Scientist: Which surface of the target does the binder cover?

Colleague: The target is a cyanobacterial DUF1818 family protein, and the binder covers an exposed strand edge and the helical stretch beside it. The surface mixes acidic side chains with leucines.

Scientist: Here is the target sequence: MIQREGEGWRLAWDGSRQPFSVLMAGEGWAAELTELEASALRDAVSDLVAQHQGLVDQLMEEESIELELERDPWWLAIEGDRSSWLLRVVLTPEAGQRAVEGSWSVAAARPFSQALQQLFGQP

And here is the starting design, an 87-residue minibinder: RRRLDLDLRPAPAAARRPLSRAERRALRAAFGGSFVVGRWMRYVILMTPKGVYLGPIDDEGNVDPEEFIQLSPDEIEELLELMRAAR

Predicted starting complex, target first:
């Protein structure tokens, strides 16, 4: 069992709990994910944050930029400048299964994304 | 060397809305299953594994995949310069 948390966010993994072994949370909400859903989220968040940072660097650090990533089963949005950005996620699984919507404030988004990168033994 | 001929008039209020799920699905069907979307002025910037695309947002705030063009590396740099100048 792995558990990480900070102001406005939590991330936990318990491989003995199936199929929903991952918990993620923001301010006032929590959602359970499968390992496949969490792995897809980790990879998508990594890509979106990298794209946002690269574009902010090209446009000057004071610019606030909004980017969206469409990558099944996730839709993500990041909005802000290099140091201060919020993160929103929407899970739309196939066949009308549960949907998940989450968001992290600027204080929580970066620490959450960093914790997510380490999920499942990051290299 | 090509140059972009962009409409830099202020975006209408309708153009500020997030892309609808139907619009995202249409873009995914046209450009592949994974992409990053940016919005600037009256335009959508679509970053895909196949390349970078630019498409207009109409006066109702809709996007149409058929109106997107693929940008060359020089046109991408020109777009970035325009974005910096519009600060």
């Amino acid at each position: 069992m792995i558990q990480r948390e900070g102001e406005g966010w939590r991330l936990a993994w318990d491989g003995s709990r199936q199929p929903f072994s991952v918990l993620m949370a923001g301010e006032g909400w929590a959602a359970e994910l499968t390992e496949l859903e969490a792995s897809a989220l980790r990879d998508a968040v990594s890509d979106l944050v990298a794209q946002h940072q690269g574009l902010v660097d090209q446009l000057m650090e004071e610019e606030s930029i909004e980017l969206e990533l469409e990558r099944d089963p996730w839709w993500l949005a990041i909005e802000g400048d290099r140091s201060s950005w919020l993160l929103r996620v929407v899970l739309t699984p196939e066949a009308g299964q549960r949907a998940v919507e989450g968001s992290w404030s600027v204080a929580a988004a970066r620490p959450f994304s960093q914790a997510l990168q380490q999920l499942f033994g990051q290299p | 060397r090509r140059r972009l001929d962009l409409d830099l008039r202020p975006a209408p209020a309708a153009a500020r809305r997030p892309l609808s799920r139907a619009e995202r699905r249409a873009l995914r069907a046209a450009f592949g299953g994974s992409f990053v979307v940016g919005r600037w002025m009256r335009y959508v910037i679509l970053m895909t594994p196949k390349g970078v695309y630019l498409g207009p947002i109409d006066d109702e705030g809709n996007v149409d995949p058929e109106e997107f063009i693929q940008l060359s590396p020089d046109e991408i740099e020109e777009l970035l310069e325009l974005m910096r100048a519009a600060r």

How does it sit?

Colleague: Its first strand pairs with the target's strand around E68 and E70. Its first helix brings arginines to target E70 and D72, and its second helix rests against target L59. All the structures and binding effects here come from prediction, with no laboratory measurement behind them. Each round is compared with the parent sequence, the best design up to that point.

Scientist: What does S34D+I69V do in the opening round?

Colleague: Predicted affinity rises, and both edits carry forward. On the binder's first strand, S34 hydrogen-bonds to target R71, whereas D34 lies against that arginine and forms a salt bridge. Binder V36 also gains contact with target Q51. Binder loop position 69 has no lasting target contact either way, so the charge pair is the likelier cause, though the edits aren't separated.

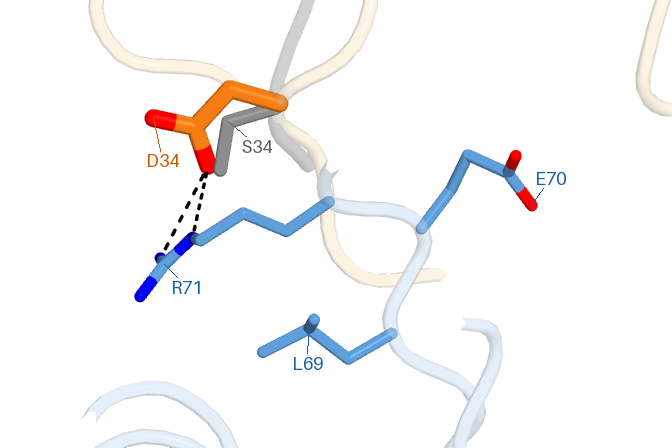
S34D near target L69, E70 and R71, with the old side chain gray, the new one orange and target residues blue. Here and below, any dashes link polar atoms that lie close in one sampled model; the text goes by what most predictions agree on, which may be fewer bonds.

Scientist: And V36M, on the same strand?

Colleague: It is predicted to be helpful and joins the parent sequence. The valine touches target Q51, L67 and L69. Methionine gives up L67 but keeps the others and reaches D47 and L48. Its longer, flexible, nonpolar side chain probably fills the space between the target's strand and helix better.

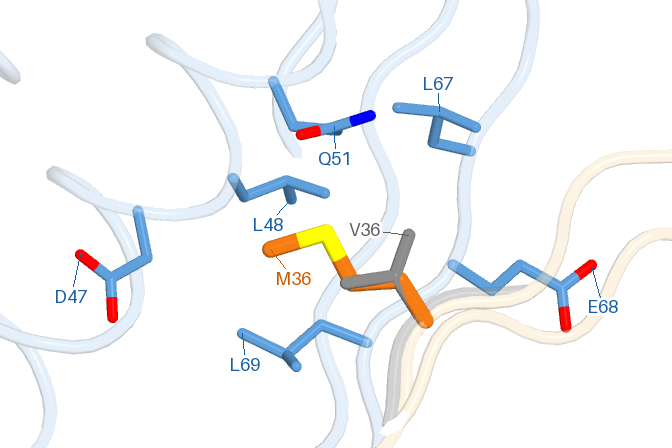
V36M among target D47, L48, Q51, L67, E68 and L69.

Scientist: What about R28H+R87K?

Colleague: The predicted effect is strongly negative, so the parent sequence stays. In the binder's first helix, R28 forms salt bridges with target E70 and D72, while R87, at the binder's end, touches target E63. The variant can't be placed reliably on the target, leaving no new contacts to read, and this round alone can't apportion the blame.

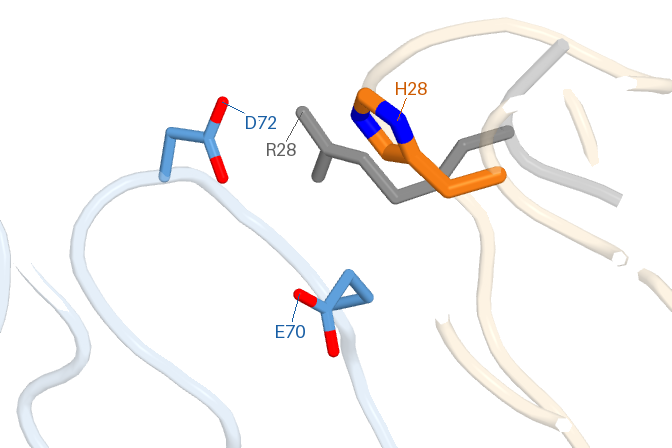
R28H beside target E70 and D72.

Scientist: How does L19V+R24A fare?

Colleague: Predicted affinity falls sharply, and the pair is dropped. Binder L19, in a loop, only grazes target E68, while R24, in the first helix, lies against target W75. The variant has no trustworthy docked arrangement. Alanine can't cover an aromatic ring as arginine does, which may matter, but the loop edit could contribute too.

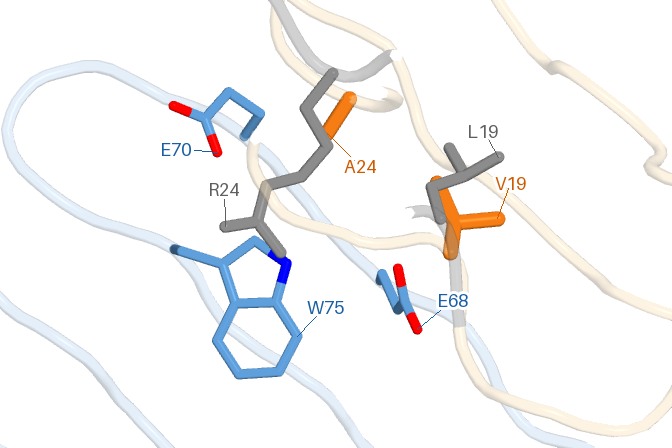
R24A and L19V with target E68, E70 and W75.

Scientist: What happens with L80I, in the binder's second helix?

Colleague: It is predicted to be harmful and isn't kept. Both side chains just brush target Q58 and L59, so the contacts don't explain it. Isoleucine branches closer to the backbone and may suit the helix less well.

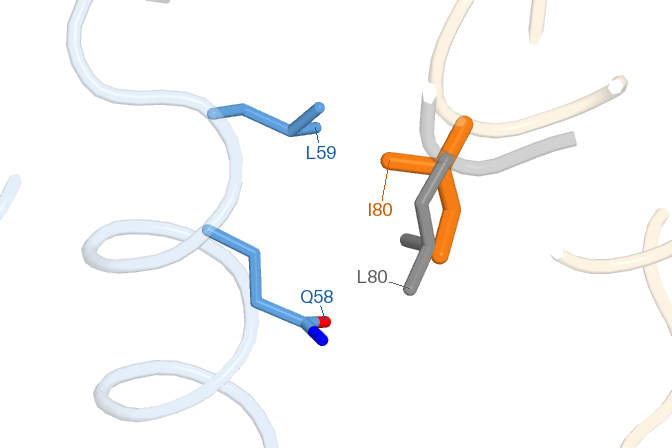
L80I near target Q58 and L59.

Scientist: And L19M?

Colleague: That is predicted to be harmless, with no gain to justify keeping it. Methionine skims target E68 just as leucine does, so this binder loop position seems to accept another sizeable nonpolar residue.

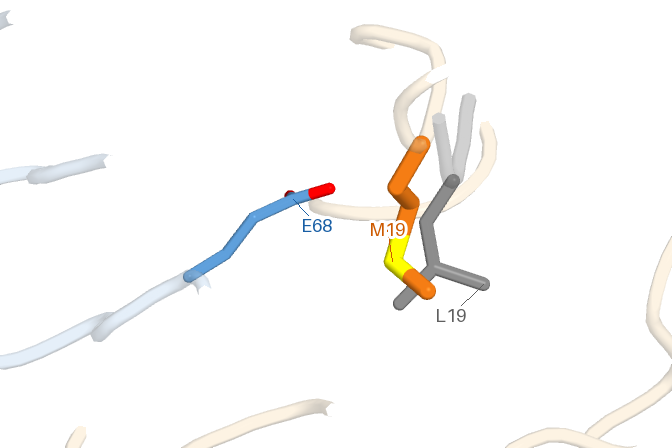
L19M next to target E68.

Scientist: What comes of M36D+R84H?

Colleague: The pair is predicted to be very harmful and is discarded, and the binder's position becomes uncertain. In the parent sequence, M36 nestles among target D47, L48, Q51 and L69, where aspartate would put a negative charge beside leucines and another acid. Binder R84, in the second helix, hydrogen-bonds to the backbone of target Q58 and leans on L59, which the shorter histidine might not manage. Either edit could be responsible.

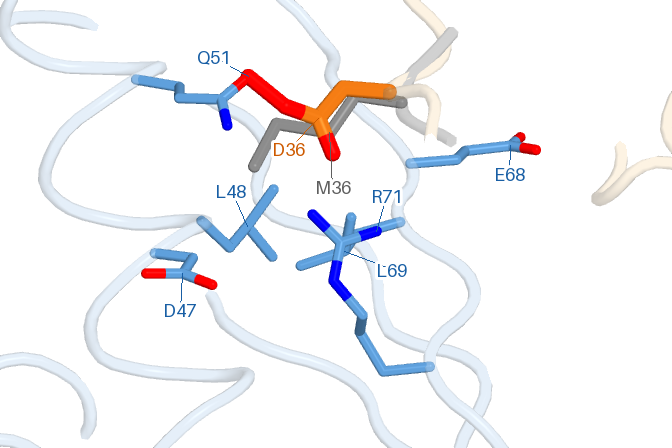
M36D with target D47, L48, Q51, E68, L69 and R71.

Scientist: What does F35Y do on the binder's first strand?

Colleague: Predicted affinity falls, so phenylalanine stays. Both residues make a backbone hydrogen bond with target E70 and rest against it. The added hydroxyl may be awkward to accommodate, but the contacts show no cause.

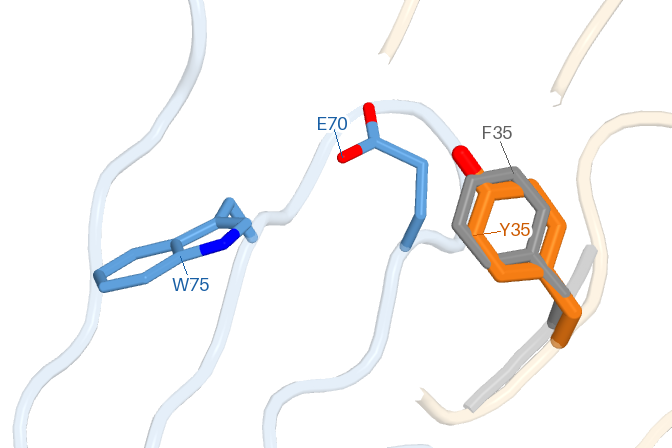
F35Y beside target E70 and W75.

Scientist: And R28H by itself?

Colleague: The predicted effect is strongly negative, and the edit is rejected. The parent's arginine pairs with target E70 and D72, while the histidine variant again has no dependable placement. This edit is therefore enough to account for the earlier result with R87K. It doesn't tell us whether arginine is needed or histidine simply fits badly.

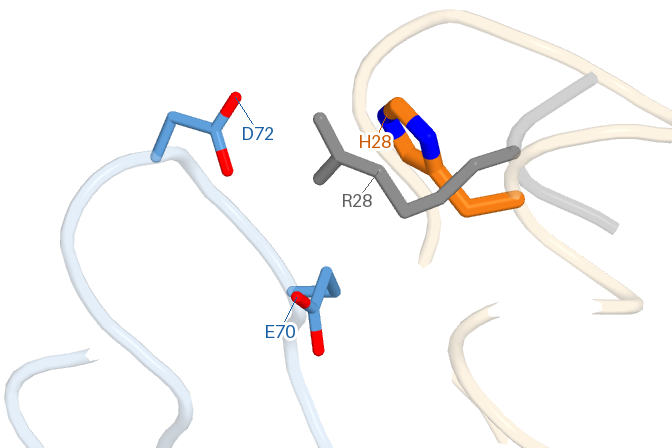
R28H with target E70 and D72.

Scientist: How about M36L+L80I?

Colleague: Predicted affinity falls steeply, and neither edit is kept. Binder L36 touches target Q51, L67 and L69, as valine did, but loses D47 and L48. I80 has no persistent target contact. Binder D34 also stops lying against target R71, and R84 against L59. Since L80I alone costs less, M36L probably adds to the damage, suggesting that reach and shape matter here as well as nonpolar character.

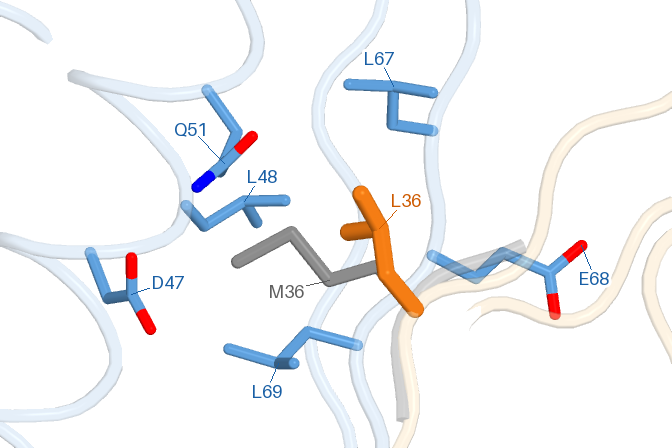
M36L among target D47, L48, Q51, L67, E68 and L69.

Scientist: What about G38L, further along that strand?

Colleague: The predicted effect is positive, and this becomes the parent sequence. Glycine lightly touches target E66 and L67. Leucine extends that light contact to L55 and I65, and binder M36 now meets target L67 too. A side chain here may steady the strand, since glycine is very flexible, and help seat the methionine.

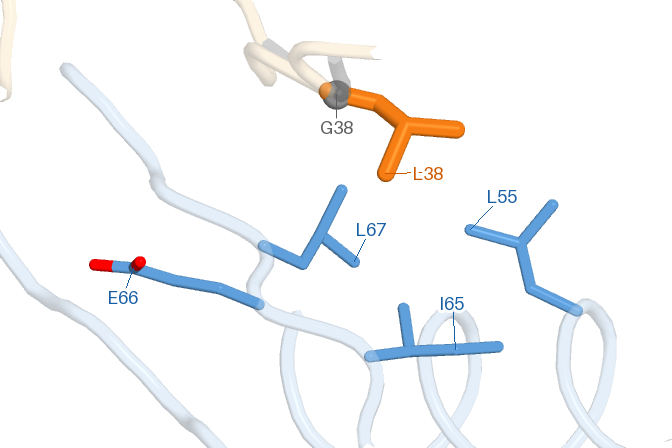
G38L near target L55, I65, E66 and L67.

Scientist: And V52I?

Colleague: Predicted affinity holds about level, so the parent sequence stands. The position is on the binder's third strand, and neither residue keeps up any contact with the target.

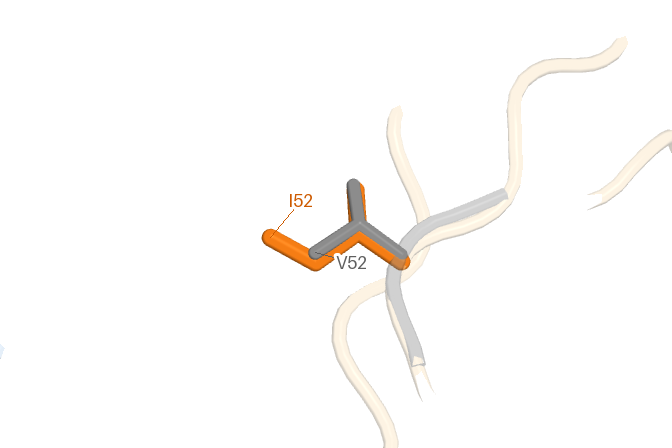
V52I, with no target residue close enough to be drawn.

Scientist: What does G33E+D34L do?

Colleague: It is predicted to be very harmful and is set aside. Binder G33, in the loop before the first strand, makes a backbone hydrogen bond with target D72, and D34 pairs with target R71. No credible complex emerges for the variant. Leucine can't form that salt bridge, and glutamate could strain the loop or repel D72, but the two effects can't be told apart.

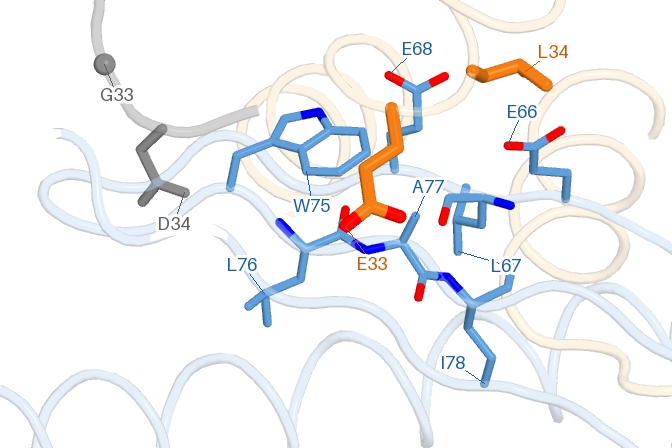
D34L and G33E laid onto the parent's pose, with target E66, L67, E68, W75, L76, A77 and I78.

Scientist: How does R28A+R42N turn out?

Colleague: The pair is predicted to be harmless but brings no gain, so it isn't adopted. Binder A28 loses the arginine's contact and salt bridge with target E70, and binder loop position 42 has no regular target contact before or after. That salt bridge therefore looks dispensable here. The trouble with R28H may be specific to histidine, although the parent sequence has since gained L38.

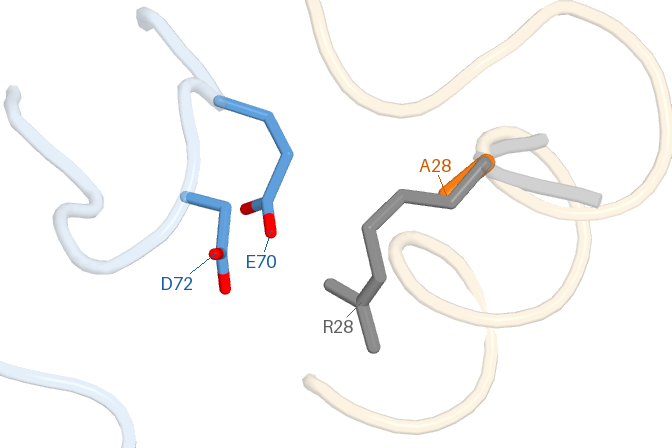
R28A near target E70 and D72.

Scientist: And F35N?

Colleague: The predicted effect is negative, so it is left out. Asparagine keeps the backbone hydrogen bond with target E70 but no longer rests against that residue. Binder D34 gains a backbone hydrogen bond to E70 and stops lying against R71. Taken with F35Y, this suggests that a wholly nonpolar ring suits the position.

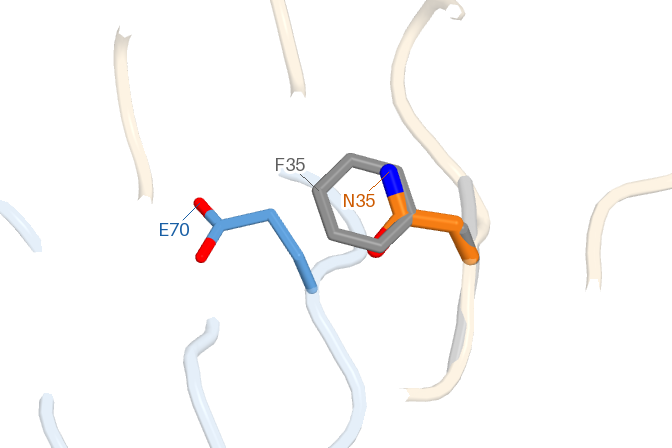
F35N beside target E70.

Scientist: What about K50G?

Colleague: The predicted effect is neutral, and lysine stays. This binder loop position doesn't engage the target consistently with either residue.

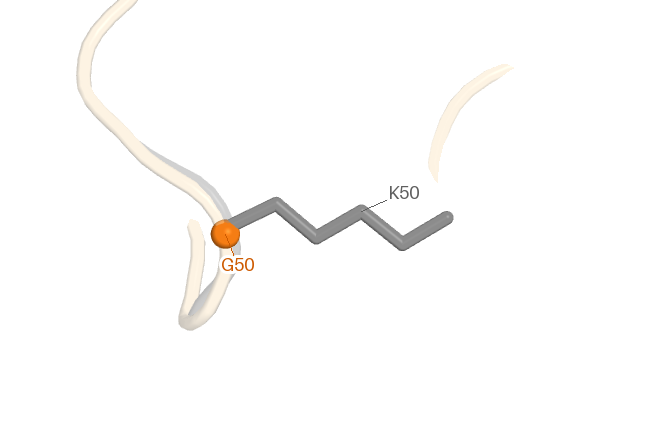
K50G, with no target residue near enough to show.

Scientist: And N62E?

Colleague: Predicted affinity is essentially unchanged, as is the parent sequence. The added charge sits in another binder loop, where neither side chain has a stable partner on the target.

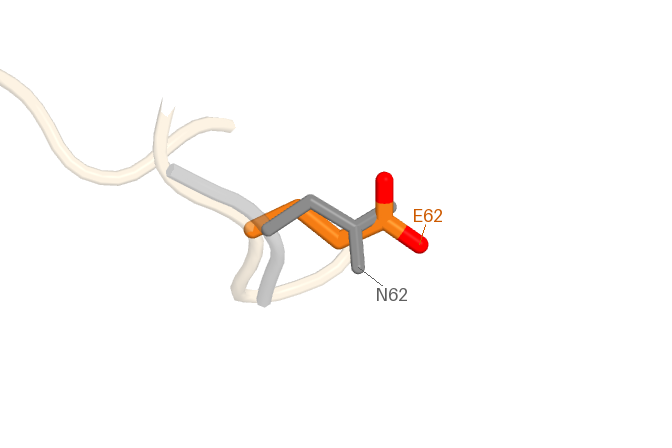
N62E, with no target residue within drawing range.

Scientist: What does R28S+L38Q do?

Colleague: It is predicted to be harmless, without improving on the parent sequence, and isn't carried forward. Binder S28 only grazes target E70, again giving up the salt bridge. Q38 brushes target L55, I65, E66 and L67 as leucine does, and L59 as well. Unless the edits offset each other, position 38 may benefit more from having a side chain than from its being nonpolar.

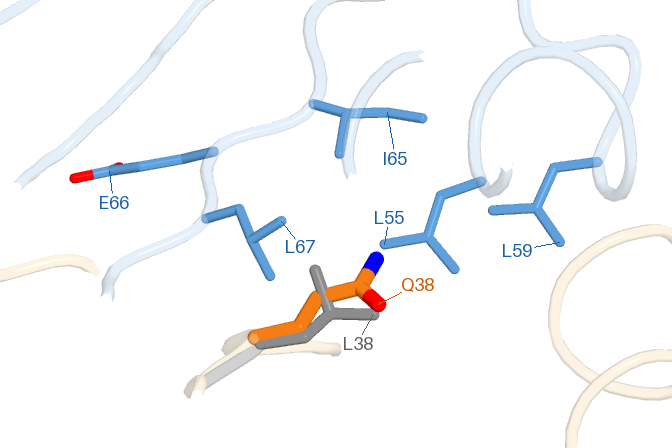
L38Q near target L55, L59, I65, E66 and L67.

Scientist: Which design is best overall?

Colleague: The one carrying S34D+V36M+G38L+I69V. Its predicted affinity is far above the starting design's, and its interface is modelled with confidence.

Its sequence is: RRRLDLDLRPAPAAARRPLSRAERRALRAAFGGDFMVLRWMRYVILMTPKGVYLGPIDDEGNVDPEEFVQLSPDEIEELLELMRAAR

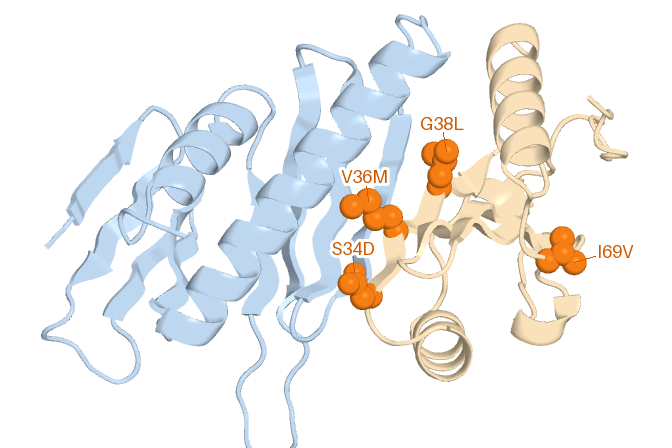
The whole final complex, with the target pale blue, the binder pale orange and the side chains that differ from the start as orange spheres.

Scientist: So what does this target want from a binder?

Colleague: The predictions favor a strand running along its exposed edge, with backbone hydrogen bonds from binder G33, F35 and V37 to target D72, E70 and E68. On that strand they favor aspartate at 34 facing target R71, phenylalanine at 35, a long, flexible methionine at 36 reaching between the target's strand and helix, and a side chain such as leucine or glutamine at 38.

Around that core, binder R39 pairs with target E66 and E68, R24 meets E70 and W75, and M47 touches Q51. Binder M83 and R84 cover target L59, with R84 also bonding to the backbone of Q58. None of these is edited alone, so their individual worth is uncertain. Binder position 28 appears to tolerate small residues, and edits at 50, 52 and 62 make little predicted difference.

The predictions argue against histidine at binder position 28, tyrosine or asparagine at 35, isoleucine at 80 and probably leucine at 36. They also disfavor L19V+R24A, G33E+D34L and M36D+R84H, each judged only as a pair.